Client: The target is a STAS domain-containing protein from Bacillaceae, possibly just one domain of it, and the binder is an 81-residue minibinder.

Target: MTHHTITTSIGDQLIERKREIANSIFSELATSYPDLYVEERRNDSLPYFVKLIELIGNGLLKGESFDSHSKDWGKEVGKLASGQGVPLNMSISKVSLYKKVVLEDIVLHNNDTLAKDILLEITHDIDQSFTTMISAFCEAYSEYADEQLKISEEKYLSLSTPVVPIFSDLAVLPLIGHVDEVRGEMMAEHVLLECKKLSIHQLIIDLSGVYEVNPLFQQGIMKLIDSLKLLGIEPILSGMRPEMSIEFVQMGINISTIKIYQTLNKAVEAH

Starting design: DDDDDLNIVEFFFFRFFFIIPDIVNDDDLTDEEKRELIRLLFIIYVLAQLYLDSHNPDYYDDFREALRRFIRLLRRYRRRR

Predicted starting complex, target first:
């Protein structure tokens, strides 16, 4: 009996037992995450776990389109988890549970036929399958979250300005996601009006939530800073990552005239 | 304890990006209700960041109170429908 024949047999077993294994996965998730995996949602979740087991089984059969189907599954589930607001780290931590259930099923049904080297090969193949799925999951999770926030950005800025008062004359403006020159202009107008309304003389512009540094973002920030100064409001920067500082200097921006803090808390403490 | 508080705050950060579209696109909420809820969300965001930076329990207490107020208002506004 060759390694190929034993591995193919195990692949066929996983596909034959995919519903039973998928139900075991759901049951263990319901124990670990009882608020997320309630019994009423079993039928909604089960097709995704059935497909997961099918993909692992086909990977052991060495199907030619296996990687692309694993990527498609990862993308689909990543968008779903993102849209449901499930934390990324919680989503990824479930992978060890999936691997455990699959490997336990294999060992239980092949106890007398698994040599150590065959088990290692199968474990490696399964790990590679999960790695492909996780990579696609993470990419799709991030892309979907960014797209949803971008779609809603114009609406929430028109409804409310995100200026948060801390003290009687100190407030925080948290910048989140992407801020280009056009959106920076709309934001600046609303921010200046809100600062006047609240009698703010110092505004901390917190960059901790900014994903990407590009020239349009930097132009928008500088325009806001210049407008604040003209109105007698002191601009303060916080949450600036080292790559942002380098980009600002390379663009010829004189940051020596602006108070800059590594964290929002340090900016608040100093003022 | 401190680990539980940190986990709750981190959970809010991951949920923040999805809550805003839910509020903005909810046709059952009035514009004034949306303004109030969005203002609270940014207050909660700033308090969460201050707690993560400092581990000062006063910021966590304020975060928790603001989050409870947000949940109560959202439930009240949606139940009306």
């Amino acid at each position: 009996m060759t390694h190929h024949t034993i591995t193919t047999s195990i692949g066929d077993q996983l596909i034959e037992r995919k519903r039973e294994i998928a139900n075991s996965i759901f049951s263990e998730l319901a124990t670990s995450y009882p608020d997320l995996y309630v019994e009423e949602r079993r039928n909604d979740s089960l097709p995704y776990f059935v497909k997961l087991i099918e993909l692992i089984g086909n990977g052991l059969l060495k199907g030619e389109s296996f990687d692309s189907h694993s990527k498609d599954w990862g993308k689909e589930v990543g968008k779903l988890a993102s849209g449901q607001g499930v934390p990324l780290n919680m989503s990824i931590s479930k992978v060890s549970l999936y691997k455990k259930v699959v490997l336990e099923d294999i060992v239980l049904h092949n106890n007398d036929t698994l040599a150590k080297d065959i088990l290692l090969e199968i474990t490696h193949d399964i790990d590679q399958s999960f790695t492909t799925m996780i990579s696609a999951f993470c990419e799709a999770y991030s892309e979907y979250a960014d797209e949803q926030l971008k779609i809603s950005e114009e609406k929430y800025l028109s409804l409310s300005t995100p200026v948060v008062p801390i003290f009687s004359d100190l407030a925080v403006l948290p910048l989140i996601g992407h801020v280009d020159e056009v959106r920076g202009e709309m934001m600046a107008e609303h921010v200046l009006l809100e600062c006047k309304k609240l009698s703010i003389h110092q505004l901390i512009i917190d960059l901790s939530g900014v994903y990407e540094v590009n020239p349009l973002f930097q132009q928008g920030i500088m325009k806001l800073i210049d407008s604040l100064k003209l109105l007698g409001i002191e601009p303060i920067l916080s949450g600036m990552r080292p790559e942002m500082s380098i980009e600002f200097v390379q663009m010829g921006i004189n940051i020596s005239t602006i108070k800059i803090y590594q964290t929002l808390n340090k900016a608040v403490e100093a003022h | 304890d401190d680990d539980d508080d940190l986990n709750i705050v981190e959970f809010f950060f991951f949920r923040f990006f999805f809550i805003i579209p839910d509020i903005v696109n909810d046709d059952d909420l009035t514009d004034e209700e949306k303004r109030e809820l969005i203002r609270l969300l940014f207050i909660i965001y700033v308090l969460a960041q201050l707690y993560l930076d400092s581990h000062n329990p006063d910021y966590y207490d304020d975060f928790r109170e603001a989050l409870r107020r947000f949940i109560r208002l959202l439930r009240r506004y949606r139940r009306r429908r």

How does the binder sit?

Consultant: The structures and binding effects are all predictions and may be mistaken. Two binder helices make the contact. In the first, Phe14 and Phe18 lie near the target's Pro87 and Gly85, while Phe16 and Phe17 meet its Ile176. The second runs from the target's Leu159, past Pro162, across the strand residues Val164 and Val172, to Leu264 and Val268. Every target residue we discuss is numbered above 81, so lower numbers belong to the binder.

Client: What happens with F14Y, F18M, F42Y and V46K?

Consultant: This variant ranks far lower than the start, which remains our template, the design each new variant is built on and compared with. No reliable pose emerges. Val46 sits against the target's Val164, Val172 and Pro174, an oily patch likely to resist a charged lysine, though the other swaps could also be responsible.

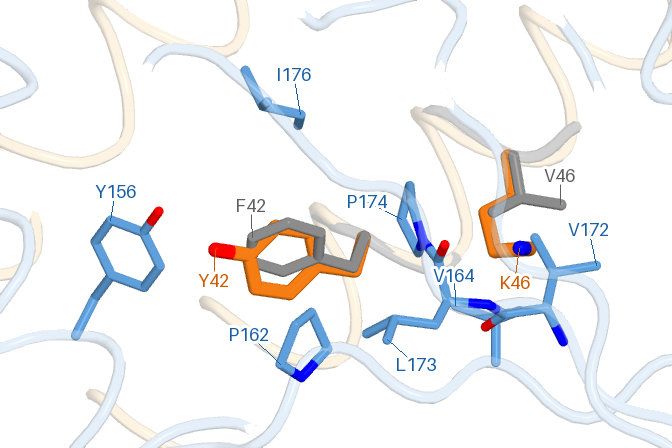
F42Y and V46K laid onto the earlier pose near the target's Tyr156, Pro162, Val164 and Val172, with old side chains gray, new ones orange and target residues blue. These views use one predicted model apiece and draw its polar contacts as dashes; the discussion ignores those that don't recur across predictions.

Client: And V24I with D31L?

Consultant: Predicted affinity falls. Ile24 keeps valine's contacts with the target's Lys155 and Tyr156 and adds Ser152, while Leu31 meets Leu159 as the aspartate does. Elsewhere, some contacts form and others lapse, including Phe17's with the target's Tyr211. None of this clearly explains the drop.

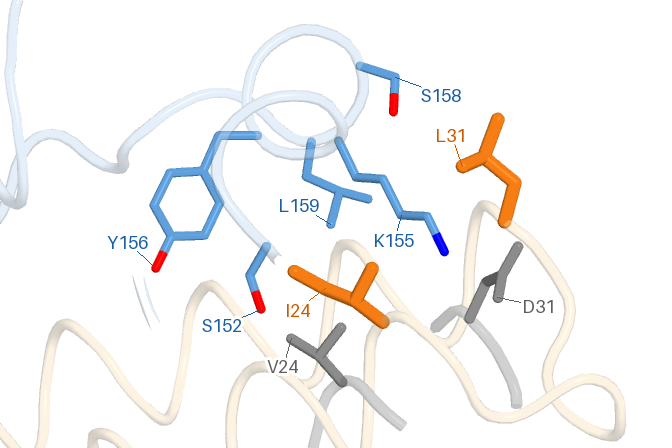
V24I and D31L beside the target's Ser152, Lys155, Tyr156 and Leu159.

Client: What about P21L with D31F?

Consultant: That pair ranks higher and becomes the template. The partners stay the same: the target's Gln148 and Ser152 for position 21, and Leu159 for position 31. Leucine may steady the first helix, since proline lacks the backbone hydrogen a helix uses, and phenylalanine may cover Leu159 better than a charged aspartate. Either swap could account for the gain.

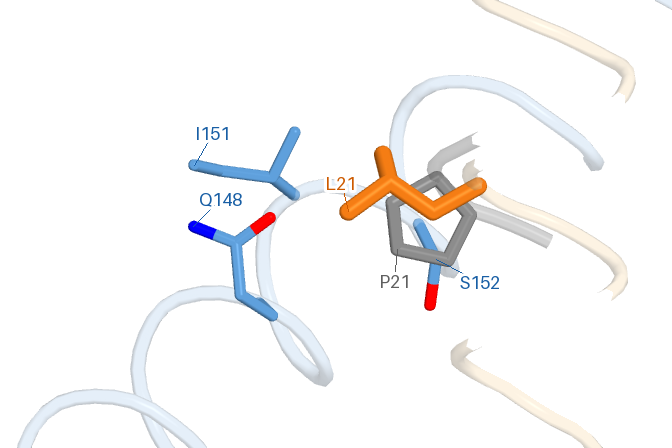
P21L beside the target's Gln148, Ile151 and Ser152.

Client: How do F17R and I38V fare?

Consultant: They rank lower. In the template, Phe17 rests against the target's Leu149, Ser152 and Ile176. Arginine keeps Leu149 and hydrogen-bonds to Tyr211 but lets go of the others. The shorter Val38 leaves the target's Ser160 and only grazes Tyr156 and Leu159. The new bond probably fails to repay the lost packing.

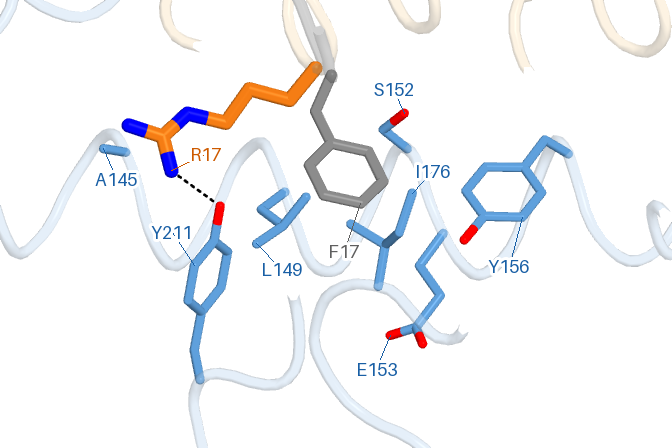
F17R among the target's Leu149, Ser152, Ile176 and Tyr211.

Client: Suppose we take F16H and F31H.

Consultant: Predicted affinity falls sharply. His16 still meets the target's Ile176, and His31 its Leu159, but a smaller, polar ring is plausibly a poorer partner for these greasy side chains. Hydrogen bonds also rearrange, with the binder's Arg35 losing its link to the Leu159 backbone.

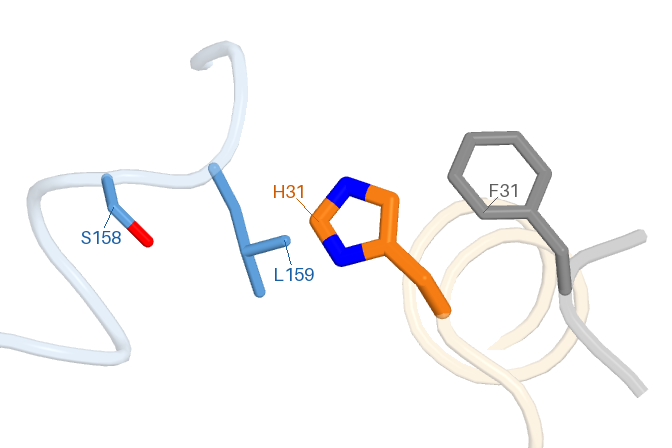
F31H beside the target's Ser158 and Leu159.

Client: What do F14H and K34R do?

Consultant: The variant ranks much lower. His14 loses phenylalanine's contact with the target's Pro87, and nearby Phe18 comes away from Ser82. Arg34 keeps lysine's charge but only brushes the target's Leu159. Looser packing at both places may contribute, though it hardly explains so large a drop.

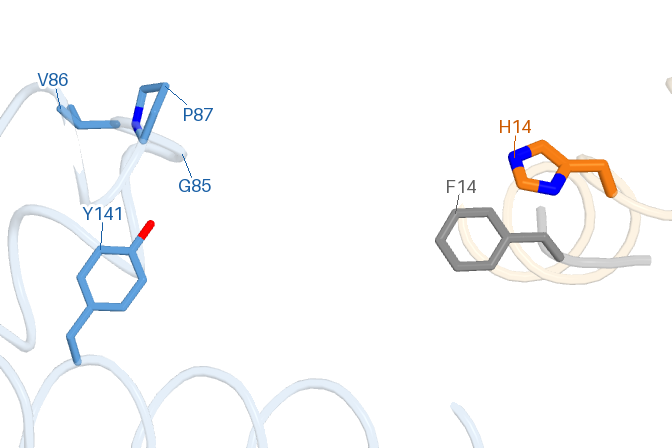
F14H near the target's Gly85, Val86, Pro87 and Tyr141.

Client: Take F16I, F17M, R35M and V46A.

Consultant: Down goes predicted affinity, by a wide margin, and the pose is too uncertain to read new contacts. The swaps remove the rings beside the target's Ile176, the side chain that hydrogen-bonds to its Leu159 backbone, and much of the bulk against Val164 and Val172. All the replacements are nonpolar, so greasiness alone seems insufficient.

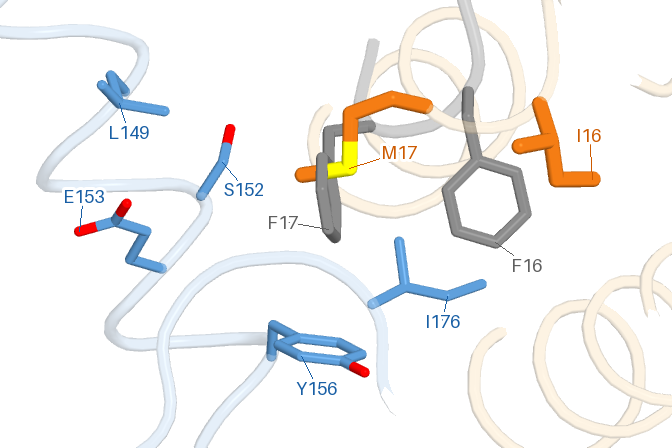
F17M and F16I near the target's Leu149, Ser152, Tyr156 and Ile176.

Client: And R15S, L21Y, R35N and Y45V?

Consultant: These also rank far lower, with no dependable pose. In the template, Arg15 and Arg35 hydrogen-bond to the target's backbone at Gln84 and Leu159, which shorter side chains may not reach. Valine offers less than Tyr45 to the target's Pro174 and Ile176, and Tyr21 adds bulk beside Gln148 and Ser152. The effects cannot be separated.

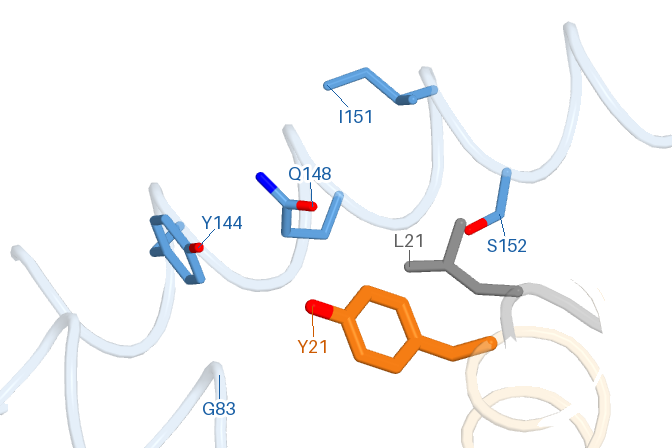
L21Y near the target's Tyr144, Gln148, Ile151 and Ser152.

Client: What comes of F17Q with Y45Q?

Consultant: A steep fall in predicted affinity. Gln17 retains the target's Leu149 but loses Ser152 and Ile176, while Gln45 retains Ile176 but loses Pro174. Flexible, polar amides probably cover this hydrophobic surface less well than aromatic rings.

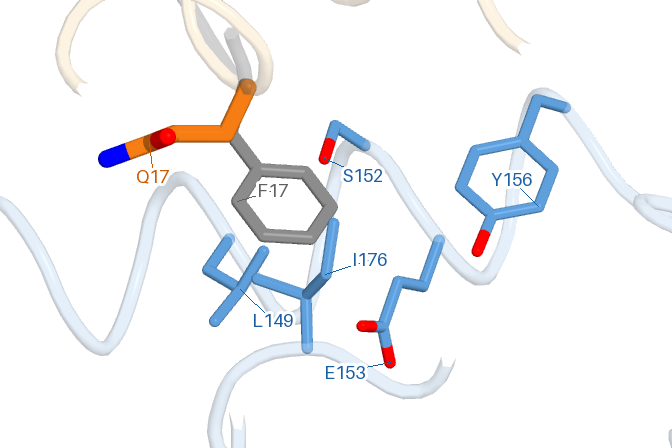
F17Q near the target's Leu149, Ser152 and Ile176.

Client: How about I20R, V24I, F42A and D53G?

Consultant: This variant ranks higher and is the new template. The pose shifts. Where Ile20 leans on the target's Tyr156, Arg20 makes a salt bridge with Glu154, hydrogen-bonds to Ser158 and the Ile176 backbone, and lies against Ile176. Position 24 moves from the target's Lys155 and Leu159 to Glu154 and Leu157. Ala42 keeps Pro162 but gives up Tyr156 and Pro174, and Gly53 loses aspartate's hydrogen bonds to the backbone of Leu264 and Asn265.

Client: How can smaller side chains fit with that result?

Consultant: Trimming them may let the helices settle differently while arginine anchors the new position, but no swap is tested alone. Phe17 now faces the target's Gly209 and Tyr211, and Phe14 leaves Pro87. V24I also appears in a lower-ranking variant, so it is no guarantee by itself.

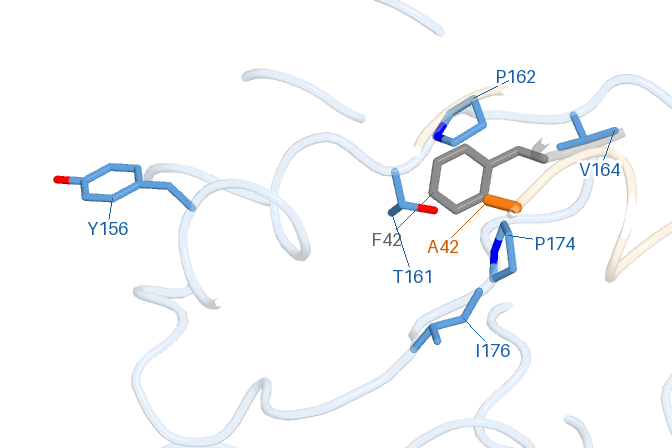
F42A near the target's Tyr156, Pro162, Val164 and Pro174.

Client: What happens with F17M, R35E, V46A and S54K?

Consultant: Predicted affinity falls despite new contacts. Met17 adds the target's Ile176 to Gly209 and Tyr211. Glu35 stays on Ser160, gaining a hydrogen bond there and contact with Leu157. Lys54 trades serine's faint touch on Asn265 for a salt bridge with Glu269. Ala46, however, largely withdraws from the target's Val164, Val172 and Pro174, and that gap may outweigh the gains.

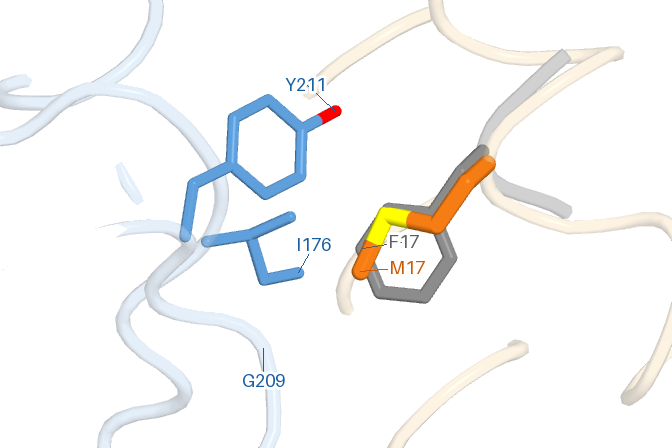
F17M beside the target's Ile176, Gly209 and Tyr211.

Client: And L50G with G53D?

Consultant: The pair ranks far lower and gives no trustworthy pose. Glycine removes the leucine side chain that covers the target's Leu264, Asn265 and Val268, and can loosen a helix too. Aspartate restores the starting residue at 53, beside Asn265, but may not suit the shifted pose. I suspect the missing leucine more.

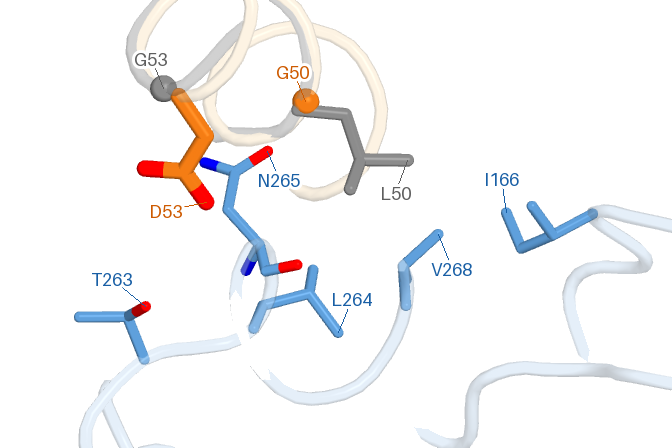
L50G and G53D laid onto the earlier pose near the target's Leu264, Asn265 and Val268.

Client: What of F16N, F17L, R35M and Y45F?

Consultant: They rank below the template. Asn16 scarcely reaches the target's Ile176, and Leu17 keeps Tyr211 but loses Gly209. Phe45 stays on Ile176 and adds Gly209, yet lacks the hydroxyl to bond with Ser208. Met35 spreads from Ser160 onto Tyr156 and Leu157. Meanwhile, Arg20's bond to the target's Ser158 and Lys34's salt bridge with Glu153 both break, so the cost may be widely shared.

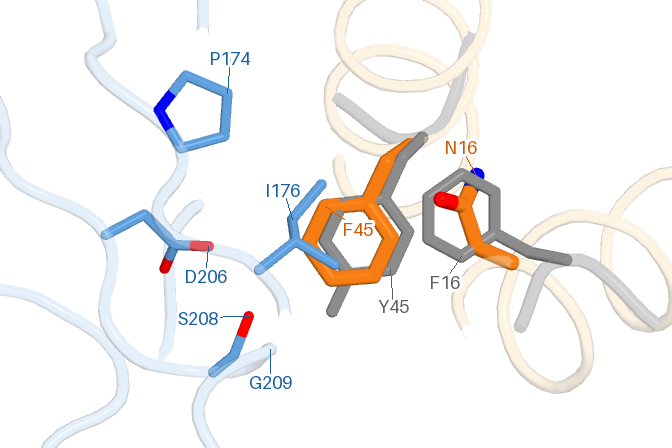
Y45F and F16N near the target's Ile176, Ser208 and Gly209.

Client: How do F14D and L47F turn out?

Consultant: Predicted affinity rises, and both swaps enter the template. Leu47 has no lasting contact with the target, whereas the larger phenylalanine reaches its Val164 and Ile166, extending the hydrophobic cover along the strand. Position 14 stays off the target with either residue. The new ring is the likelier cause, though an effect from Asp14 cannot be excluded.

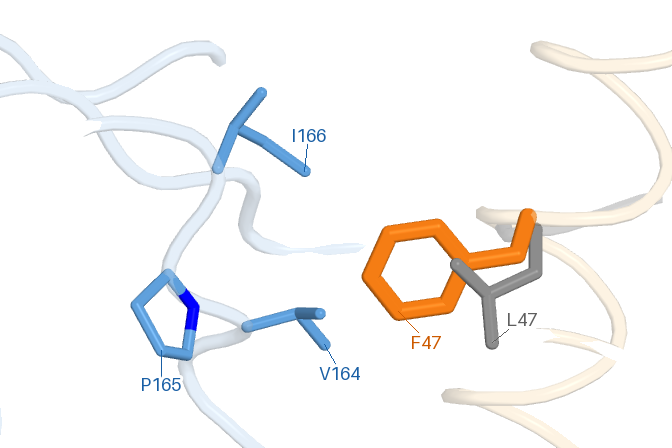
L47F beside the target's Val164, Pro165 and Ile166.

Client: What about F16I, K34R, R35F and L50K?

Consultant: This variant ranks much lower, without a credible pose. Lysine brings a charge to where Leu50 meets the target's Leu264 and Val268. Phe35 cannot make arginine's side-chain hydrogen bond to Ser160, Ile16 removes a ring from Ile176, and Arg34 may disturb the salt bridge with Glu153. Any of these could contribute.

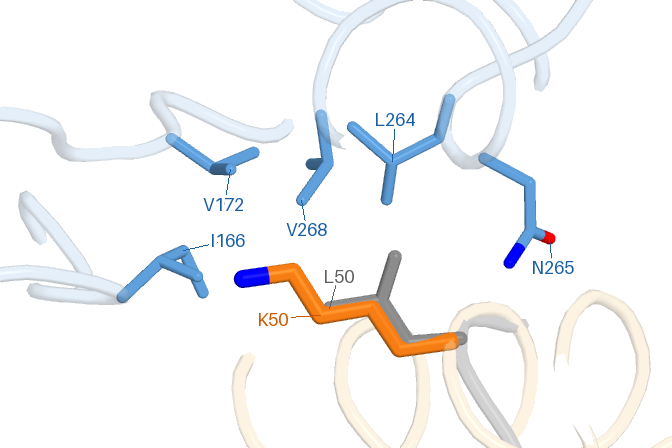
L50K laid onto the earlier pose near the target's Ile166, Leu264, Asn265 and Val268.

Client: Which design is best overall?

Consultant: The template carrying F14D, I20R, P21L, V24I, D31F, F42A, L47F and D53G. It ranks far higher than the start, and its interface is predicted with confidence.

Final design: DDDDDLNIVEFFFDRFFFIRLDIINDDDLTFEEKRELIRLLAIIYVFAQLYLGSHNPDYYDDFREALRRFIRLLRRYRRRR

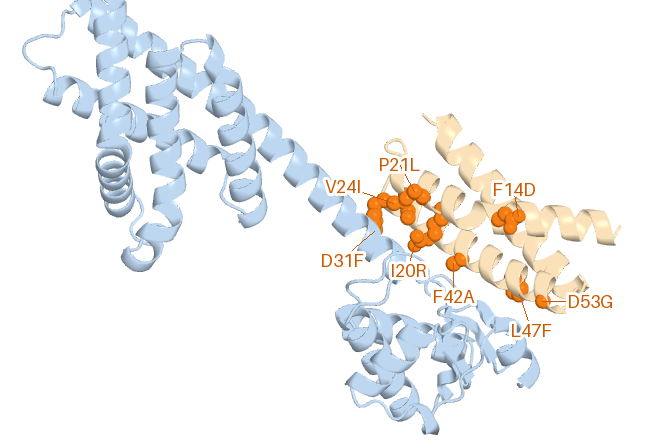
The whole final complex, with the target pale blue, the binder pale orange and side chains that differ from the start as orange spheres.

Client: So what does this target want from a binder?

Consultant: The predictions favor broad hydrophobic cover with well-placed polar anchors. On the binder, that means Val46, Phe47 and Leu50 over the target's Val164, Ile166, Val172, Leu264 and Val268. It also means aromatic rings at 16, 17 and 45 around the target's Ile176, with Phe31 and Ile24 against its Leu157. A small residue suffices at 42, facing Pro162.

For anchors, they favor Arg20 reaching the target's Ser158 and Ile176 backbone, Lys34 paired with Glu153, Arg35 and Arg39 bonding to Ser160, and Tyr45 and Gln49 bonding to Ser208.

Since the swaps always come in groups, the cautions for each position are inferences. The predictions argue against lysine or very small residues at 46 and 50, polar replacements for the rings at 16, 17, 31 and 45, and giving up hydrophobic packing to gain a hydrogen bond or salt bridge.